The target was archease from Maribacter, in a sequence that may represent just one domain of the protein. Its binding site combined a helical face, neighbouring strands and several loops, and the binder was a 63-residue miniprotein.

Target sequence: MHLEVEKSKKHKRRPIKKALETPRSQITVEGLSLQHLFKNSLRGLGHLLSPGACSSAKHYDCTMKIQVTAENSKDLLLNFLTEILALTHKHHTIFCTMYAEEITESKIVAQVYGTWFKNFDMKIKSIAKSKCYINRKEDFSYTGTIVFELGDMITPIPTS

Starting binder: MSEAEMVARIFISIFEERGFKVGSSPAGPDIYEFIAKNKKLFIFFNVRKKPSGKIKVVYEPLN

Predicted complex (target, then binder):
Amino acid sequence: MHLEVEKSKKHKRRPIKKALETPRSQITVEGLSLQHLFKNSLRGLGHLLSPGACSSAKHYDCTMKIQVTAENSKDLLLNFLTEILALTHKHHTIFCTMYAEEITESKIVAQVYGTWFKNFDMKIKSIAKSKCYINRKEDFSYTGTIVFELGDMITPIPTS
Amino acid sequence: MSEAEMVARIFISIFEERGFKVGSSPAGPDIYEFIAKNKKLFIFFNVRKKPSGKIKVVYEPLN
Repeated sequence: MHLEVEKSKKHKRRPIKKALETPRSQITVEGLSLQHLFKNSLRGLGHLLSPGACSSAKHYDCTMKIQVTAENSKDLLLNFLTEILALTHKHHTIFCTMYAEEITESKIVAQVYGTWFKNFDMKIKSIAKSKCYINRKEDFSYTGTIVFELGDMITPIPTS
Repeated sequence: MSEAEMVARIFISIFEERGFKVGSSPAGPDIYEFIAKNKKLFIFFNVRKKPSGKIKVVYEPLN
């Protein structure tokens, strides 16, 4: 156990363990372009939620059009994935791929394609936006790290 | 028109003749990409001119 446990003079109301960590998972993504980065990020989220759902799908039974805006490409991706996560829960659907009708660093209009799923393998509560980053390389390819807060293991401690 | 776009449009013409729906856009200097879709296939293509001057085509089925 690497955590320090301090004795407290308080009447046994201390947590048994420090609850300093919210359960998290992360993905690293690359893309040859901004659209490709978005598609790979969407696939990565789907893989976390239910590995194998997209590779075993015979056809996509859910198609939706979504529009998302933001001030920059990082916030755009995070807003996009937040919307995907919400639609995933609302429609019981793992989204597997997309086609962007329009994509800039501040706006995406896309068709997203998904398949019904029975159970999540991992429950994702939200995206830890302050821990995420995206870089555009000089060759106009992209890399990024996206961190997810898991919602069914430990109640997150709010951060401000 | 960039060389990457000229090459990409050759591929696009072939796919459209074969009944695919194609959407395309620039993706950077001398970089052009498109997605070709029909009933069975959903494929992403990225076409770019490398510093060497050669054209590189990368494709990825999206299913």

All structures and outcomes here were computed rather than measured, with changes in binding inferred from models of the complex. Each design was made by mutating the incumbent, the best binder up to that point, and was then compared with it.

The first design changed binder Pro29 to Ala, in a loop where the proline rested against target Phe140. The mutation seemed, in the prediction, to diminish affinity. Alanine still reached Phe140, so the loss may have come from its smaller surface or from a loop no longer stiffened by proline.

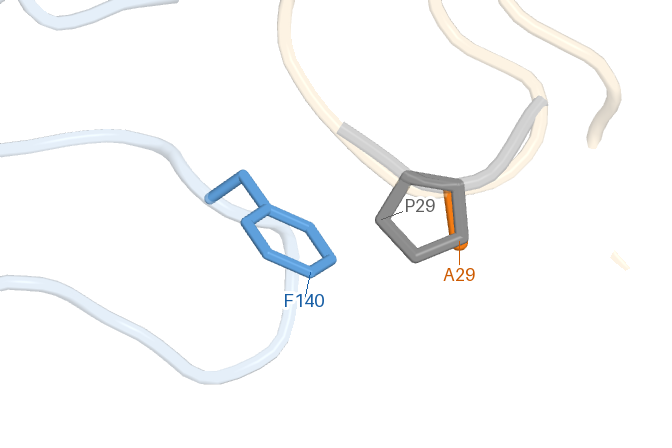
Pro29 to Ala beside target Phe140, with the old side chain in gray, the new one in orange and target residues in blue. In every panel, a dashed line is a polar contact in that particular model; the description keeps to bonds found in a majority of the models.

The next design changed the same proline, again in contact with target Phe140, to Lys. The predicted call was weaker binding. Lysine also lay against Phe140, and binder Asn63 gained contact with target Tyr60. Since a short and a long replacement both fell behind, proline's rigid ring probably mattered more than size. The starting binder remained the incumbent.

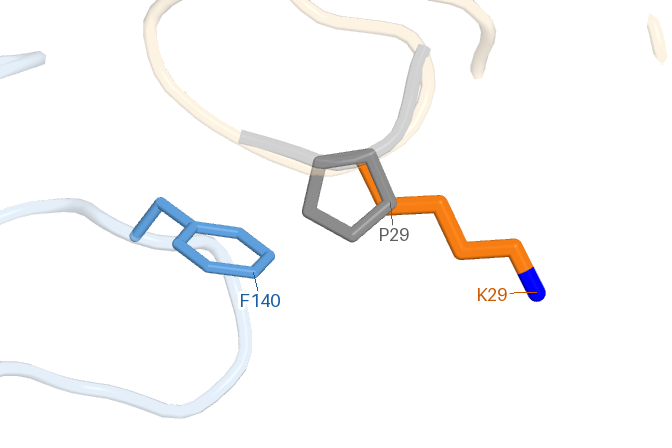
Pro29 to Lys beside target Phe140.

In the binder's first strand, Gly23, which only grazed target Tyr99, was changed to Phe. This left a much stronger predicted binder. The new ring packed against Tyr99, and the backbone of binder Leu62 gained a hydrogen bond to target Thr97. Glycine has no side chain, so phenylalanine probably covered aromatic surface that had gone unused. This design became the incumbent.

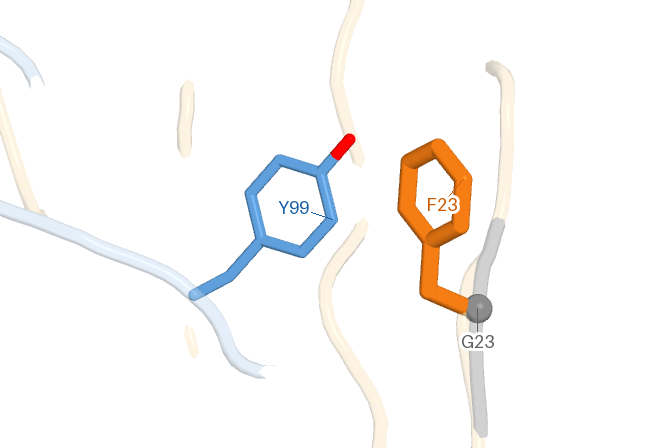
Gly23 to Phe beside target Tyr99.

Val7 to Asp, in the binder's helix, was paired with Ile55 to Asp, in its fourth strand. Both old residues touched target Met1, while Ile55 also touched target Leu3 and formed backbone hydrogen bonds with target His2 and Glu4. Predicted binding dropped sharply, and no reliable complex emerged. Two charges in place of hydrophobic side chains may have disturbed the contacts or the binder's fold, though neither mutation could be blamed alone.

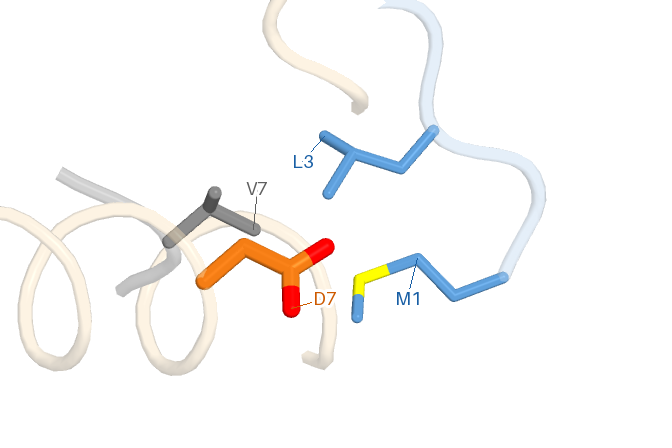
Val7 to Asp, overlaid on the incumbent's pose near target Met1 and Leu3.

Another design combined two helix mutations, Val7 to Phe and Phe11 to Val. The valine had lain against target Met1, and the phenylalanine had just brushed target Leu3. The prediction was a far worse binder, with no dependable placement on the target. Both positions stayed hydrophobic, so the redistribution of bulk may have upset the helix's packing.

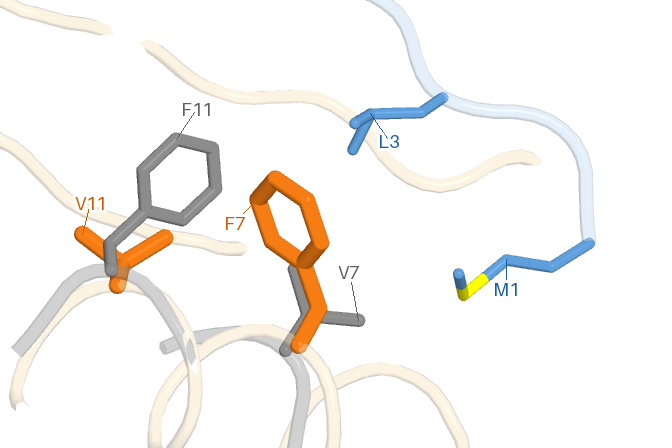
Val7 to Phe and Phe11 to Val, overlaid on the incumbent's pose near target Met1 and Leu3.

Arg48, in the binder's third strand, hydrogen-bonded to the backbone of target Leu32 and Asp139, and was changed to Leu. This seemed to diminish modelled affinity greatly, leaving the binder's position uncertain. A nonpolar side chain was plausibly a poor neighbour for these polar backbone groups.

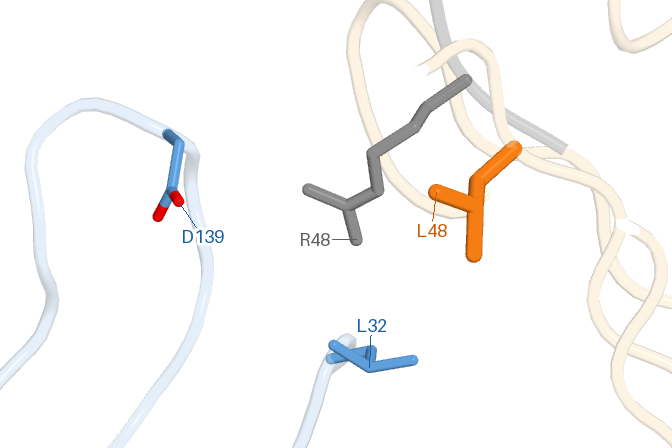
Arg48 to Leu near target Leu32 and Asp139.

In the same strand, Phe42 was changed to His, replacing a ring that packed against target Thr97, Tyr99 and Tyr113. The computed verdict was much worse. Histidine retained only the Tyr113 contact, although binder Phe23 now reached target Glu101 and binder Lys37 reached target Tyr99. The patch appeared to need a more hydrophobic partner.

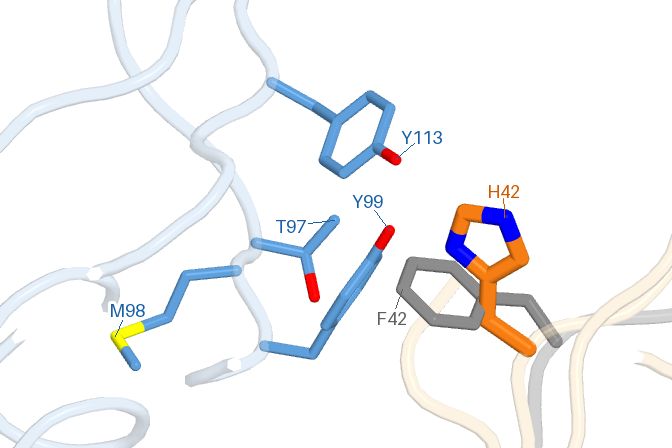
Phe42 to His among target Thr97, Met98, Tyr99 and Tyr113.

Lys56, in the binder's fourth strand, lay against target Glu6 and formed a salt bridge with it. Changing it to Met left an about equally good predicted binder. Methionine kept the packing without the charge, suggesting that the salt bridge had added little. The incumbent was retained.

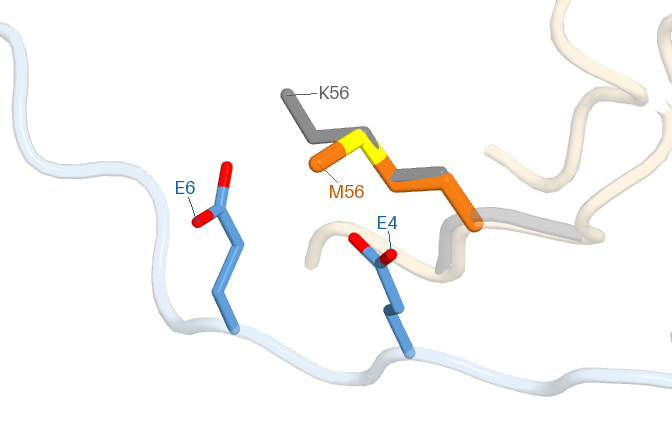
Lys56 to Met near target Glu4 and Glu6.

Phe42 to Ile was combined with Pro61 to Phe. Phe42 had contacted target Thr97, Tyr99 and Tyr113, and Pro61, in the fourth strand, had touched target Lys7. Given both mutations, predicted binding rose. Ile42 packed against the two tyrosines, whereas Phe61 found no consistent partner. Binder Phe23, Ile35 and Lys37 gained contacts with target Glu101, Gln35 and Tyr99, respectively, while binder Glu60 lost its packing against target His36. The interface may have settled into a closer fit, but the gain could not be assigned to either mutation. Both were carried into the new incumbent.

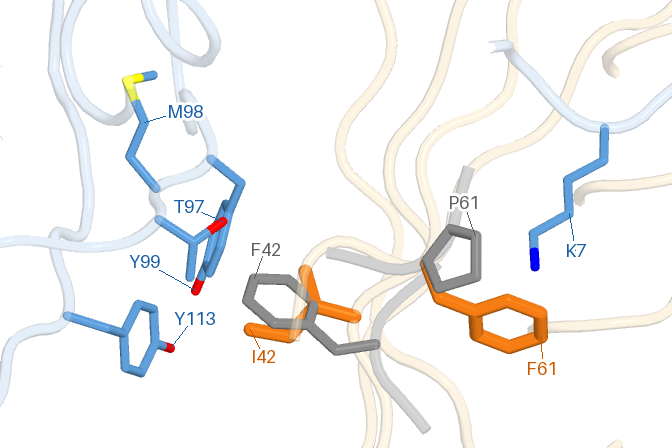
Phe42 to Ile and Pro61 to Phe, with target Lys7, Thr97, Tyr99 and Tyr113.

Leu62, in the binder's terminal loop, was changed to Trp. It had packed against target Lys39 and made a backbone hydrogen bond to target Thr97. The prediction was a better binder. Tryptophan kept both interactions and extended to target Gln35 and His36, its broad ring probably covering more of the helical face. This design became the incumbent.

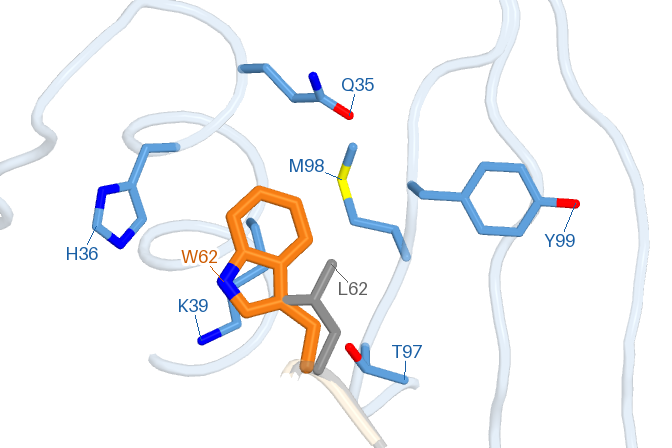
Leu62 to Trp beside target Gln35, His36, Lys39 and Thr97.

Arg48, still hydrogen-bonded to the backbone of target Leu32 and Asp139, was then changed to Glu. Modelled affinity seemed to diminish steeply. Glutamate made no lasting contact, and binder Ile31 lost its hold on target Phe140. A negative charge was probably unwelcome near backbone oxygens and the acidic Asp139.

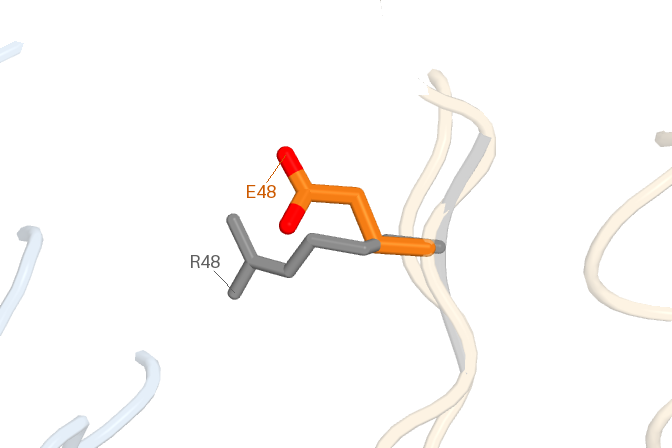
Arg48 to Glu, with the old binder overlaid on the new pose.

The same arginine, with the same two partners, was changed to Ser. The predicted call was no real difference. Serine had no regular contact with the target, but the backbone of binder Ala27 gained a hydrogen bond to target Arg136. Arginine's bonds therefore looked dispensable, and leucine and glutamate had probably suffered from the chemistry they introduced. The incumbent kept Arg48.

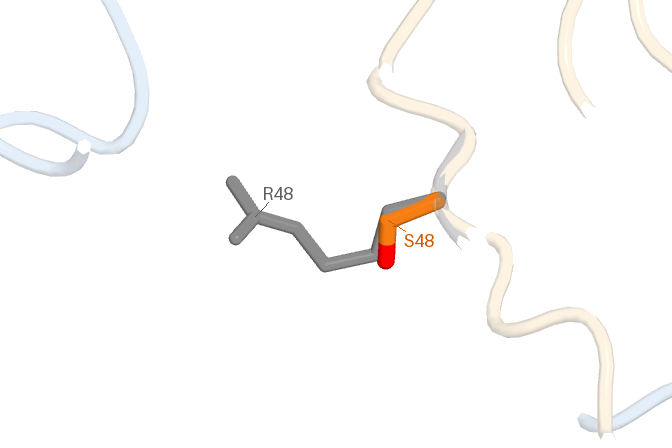
Arg48 to Ser, with the old binder overlaid on the new pose.

Glu33, in the binder's second strand, hydrogen-bonded to target Ser33 and Gln35. Changing it to Phe left a far weaker predicted binder, which could not be placed with confidence. The bulky ring could make neither hydrogen bond and may have crowded this polar spot.

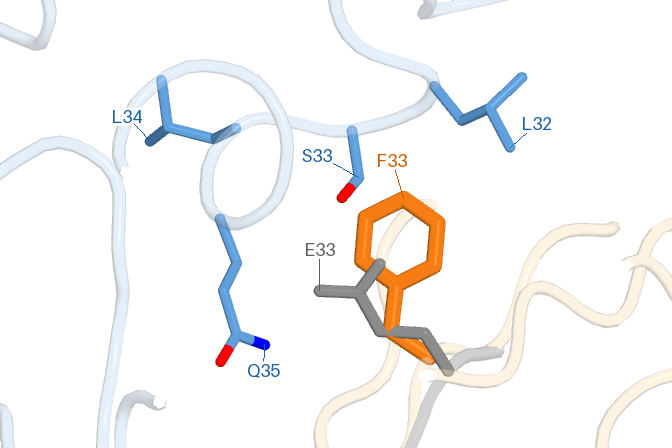
Glu33 to Phe, overlaid on the incumbent's pose near target Leu32, Ser33, Leu34 and Gln35.

Ala27, in the binder's first strand, made only glancing contact with target Ser33 and Phe140. When it was changed to Phe, predicted binding dropped heavily. The ring packed against target Ser33 and Leu34, but binder Ile31 lost contact with target Phe140. There was probably too little room to add bulk without displacing neighbouring residues.

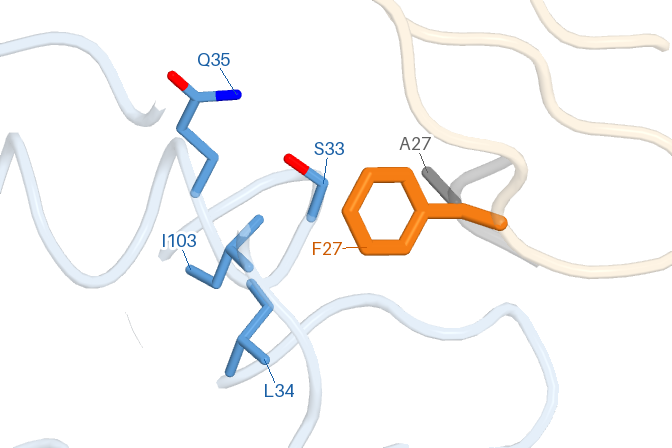
Ala27 to Phe near target Ser33, Leu34, Gln35 and Ile103.

Binder Ile42, which packed against target Tyr99 and Tyr113, was changed to Lys. The expected result was a much worse binder, and no trustworthy pose was found. Burying a charge against the tyrosines was probably costly, consistent with the result for polar histidine and the acceptance of phenylalanine and isoleucine.

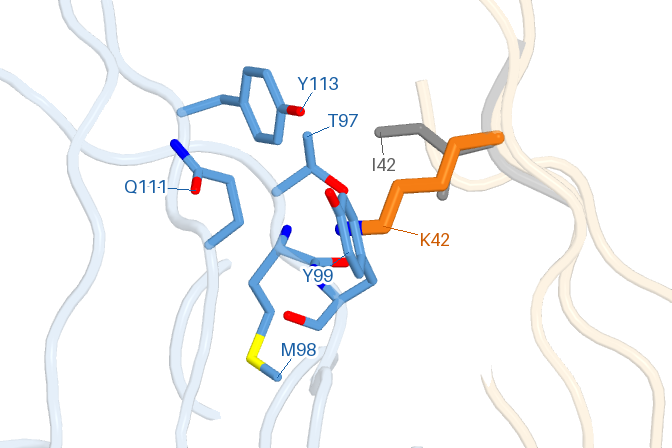
Ile42 to Lys, overlaid on the incumbent's pose near target Thr97, Tyr99, Gln111 and Tyr113.

Ile35, in the binder's second strand, rested against target Gln35 and Tyr99, and was changed to Glu. This seemed to diminish predicted affinity markedly. Glutamate kept both contacts, hydrogen-bonded to target Gln35 and the backbone of target Ala100, and formed a salt bridge with target Lys39. However, binder Glu60 lost its own bridge to Lys39, binder Trp62 lost target Gln35, and binder Phe23 shifted from target Tyr99 toward Glu102 and Ile103. The new polar bonds apparently did not repay the disruption of established contacts.

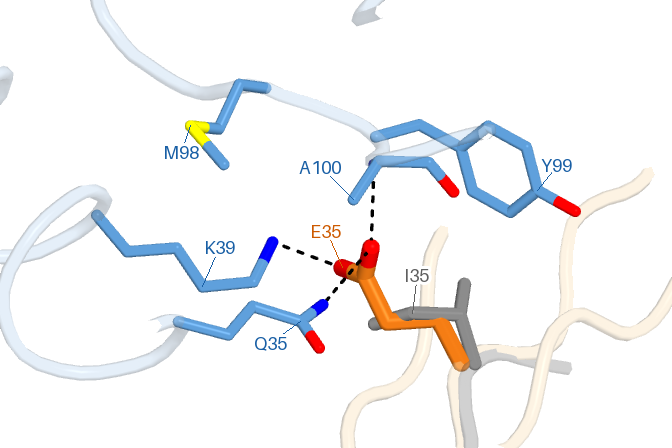
Ile35 to Glu among target Gln35, Lys39, Tyr99 and Ala100.

Ala27 to Asp was combined with Glu33 to Gln. The alanine had skimmed target Ser33 and Phe140, while the glutamate had hydrogen-bonded to target Ser33 and Gln35. The computed verdict was far worse, with no credible pose. Aspartate may have fitted badly in a tight space, or glutamine may have been a weaker hydrogen-bond acceptor than glutamate; the two effects could not be separated.

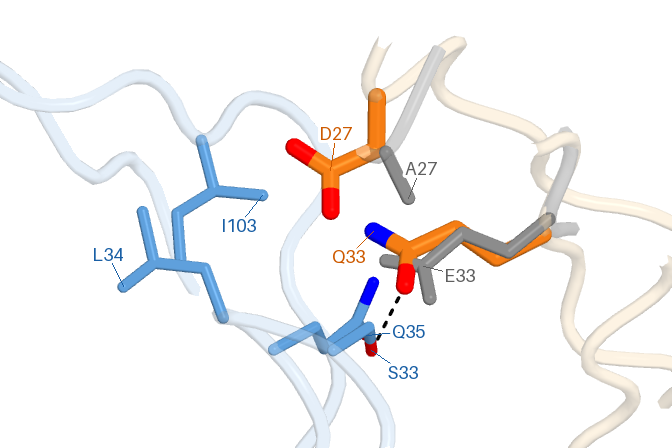
Ala27 to Asp and Glu33 to Gln, overlaid on the incumbent's pose near target Ser33, Leu34, Gln35 and Ile103.

The best design overall carried Gly23 to Phe, Phe42 to Ile, Pro61 to Phe and Leu62 to Trp. It was predicted to bind far better than the starting binder, through a confidently modelled interface.

Final binder: MSEAEMVARIFISIFEERGFKVFSSPAGPDIYEFIAKNKKLIIFFNVRKKPSGKIKVVYEFWN

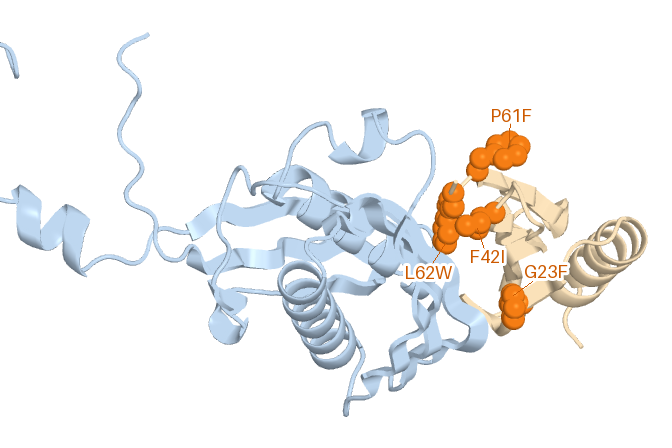
The whole complex, with the target in pale blue, the binder in pale orange and the side chains that differ from the start as orange spheres.

The predictions favored, above all, hydrophobic cover for the target's Tyr99 and Tyr113, supplied by an aromatic ring at binder position 23 and nonpolar side chains at 35 and 42. They also favored a broad tryptophan at 62, lying across target Gln35, His36 and Lys39, and proline at 29, which joined Ile31 against target Phe140. Among polar contacts, they supported keeping binder Glu33 for target Ser33 and Gln35. Binder Glu60 paired with target His36 and Lys39, binder Phe44 touched His36, and binder Asn46 and Val58 met target Leu32, although none of these four was varied.

The predictions argued against charged or polar side chains at binder positions 35 and 42, bulk at 27, and leucine or glutamate at 48, where arginine and serine both served. Added contacts were favored where they covered unused target surface and left the surrounding packing in place.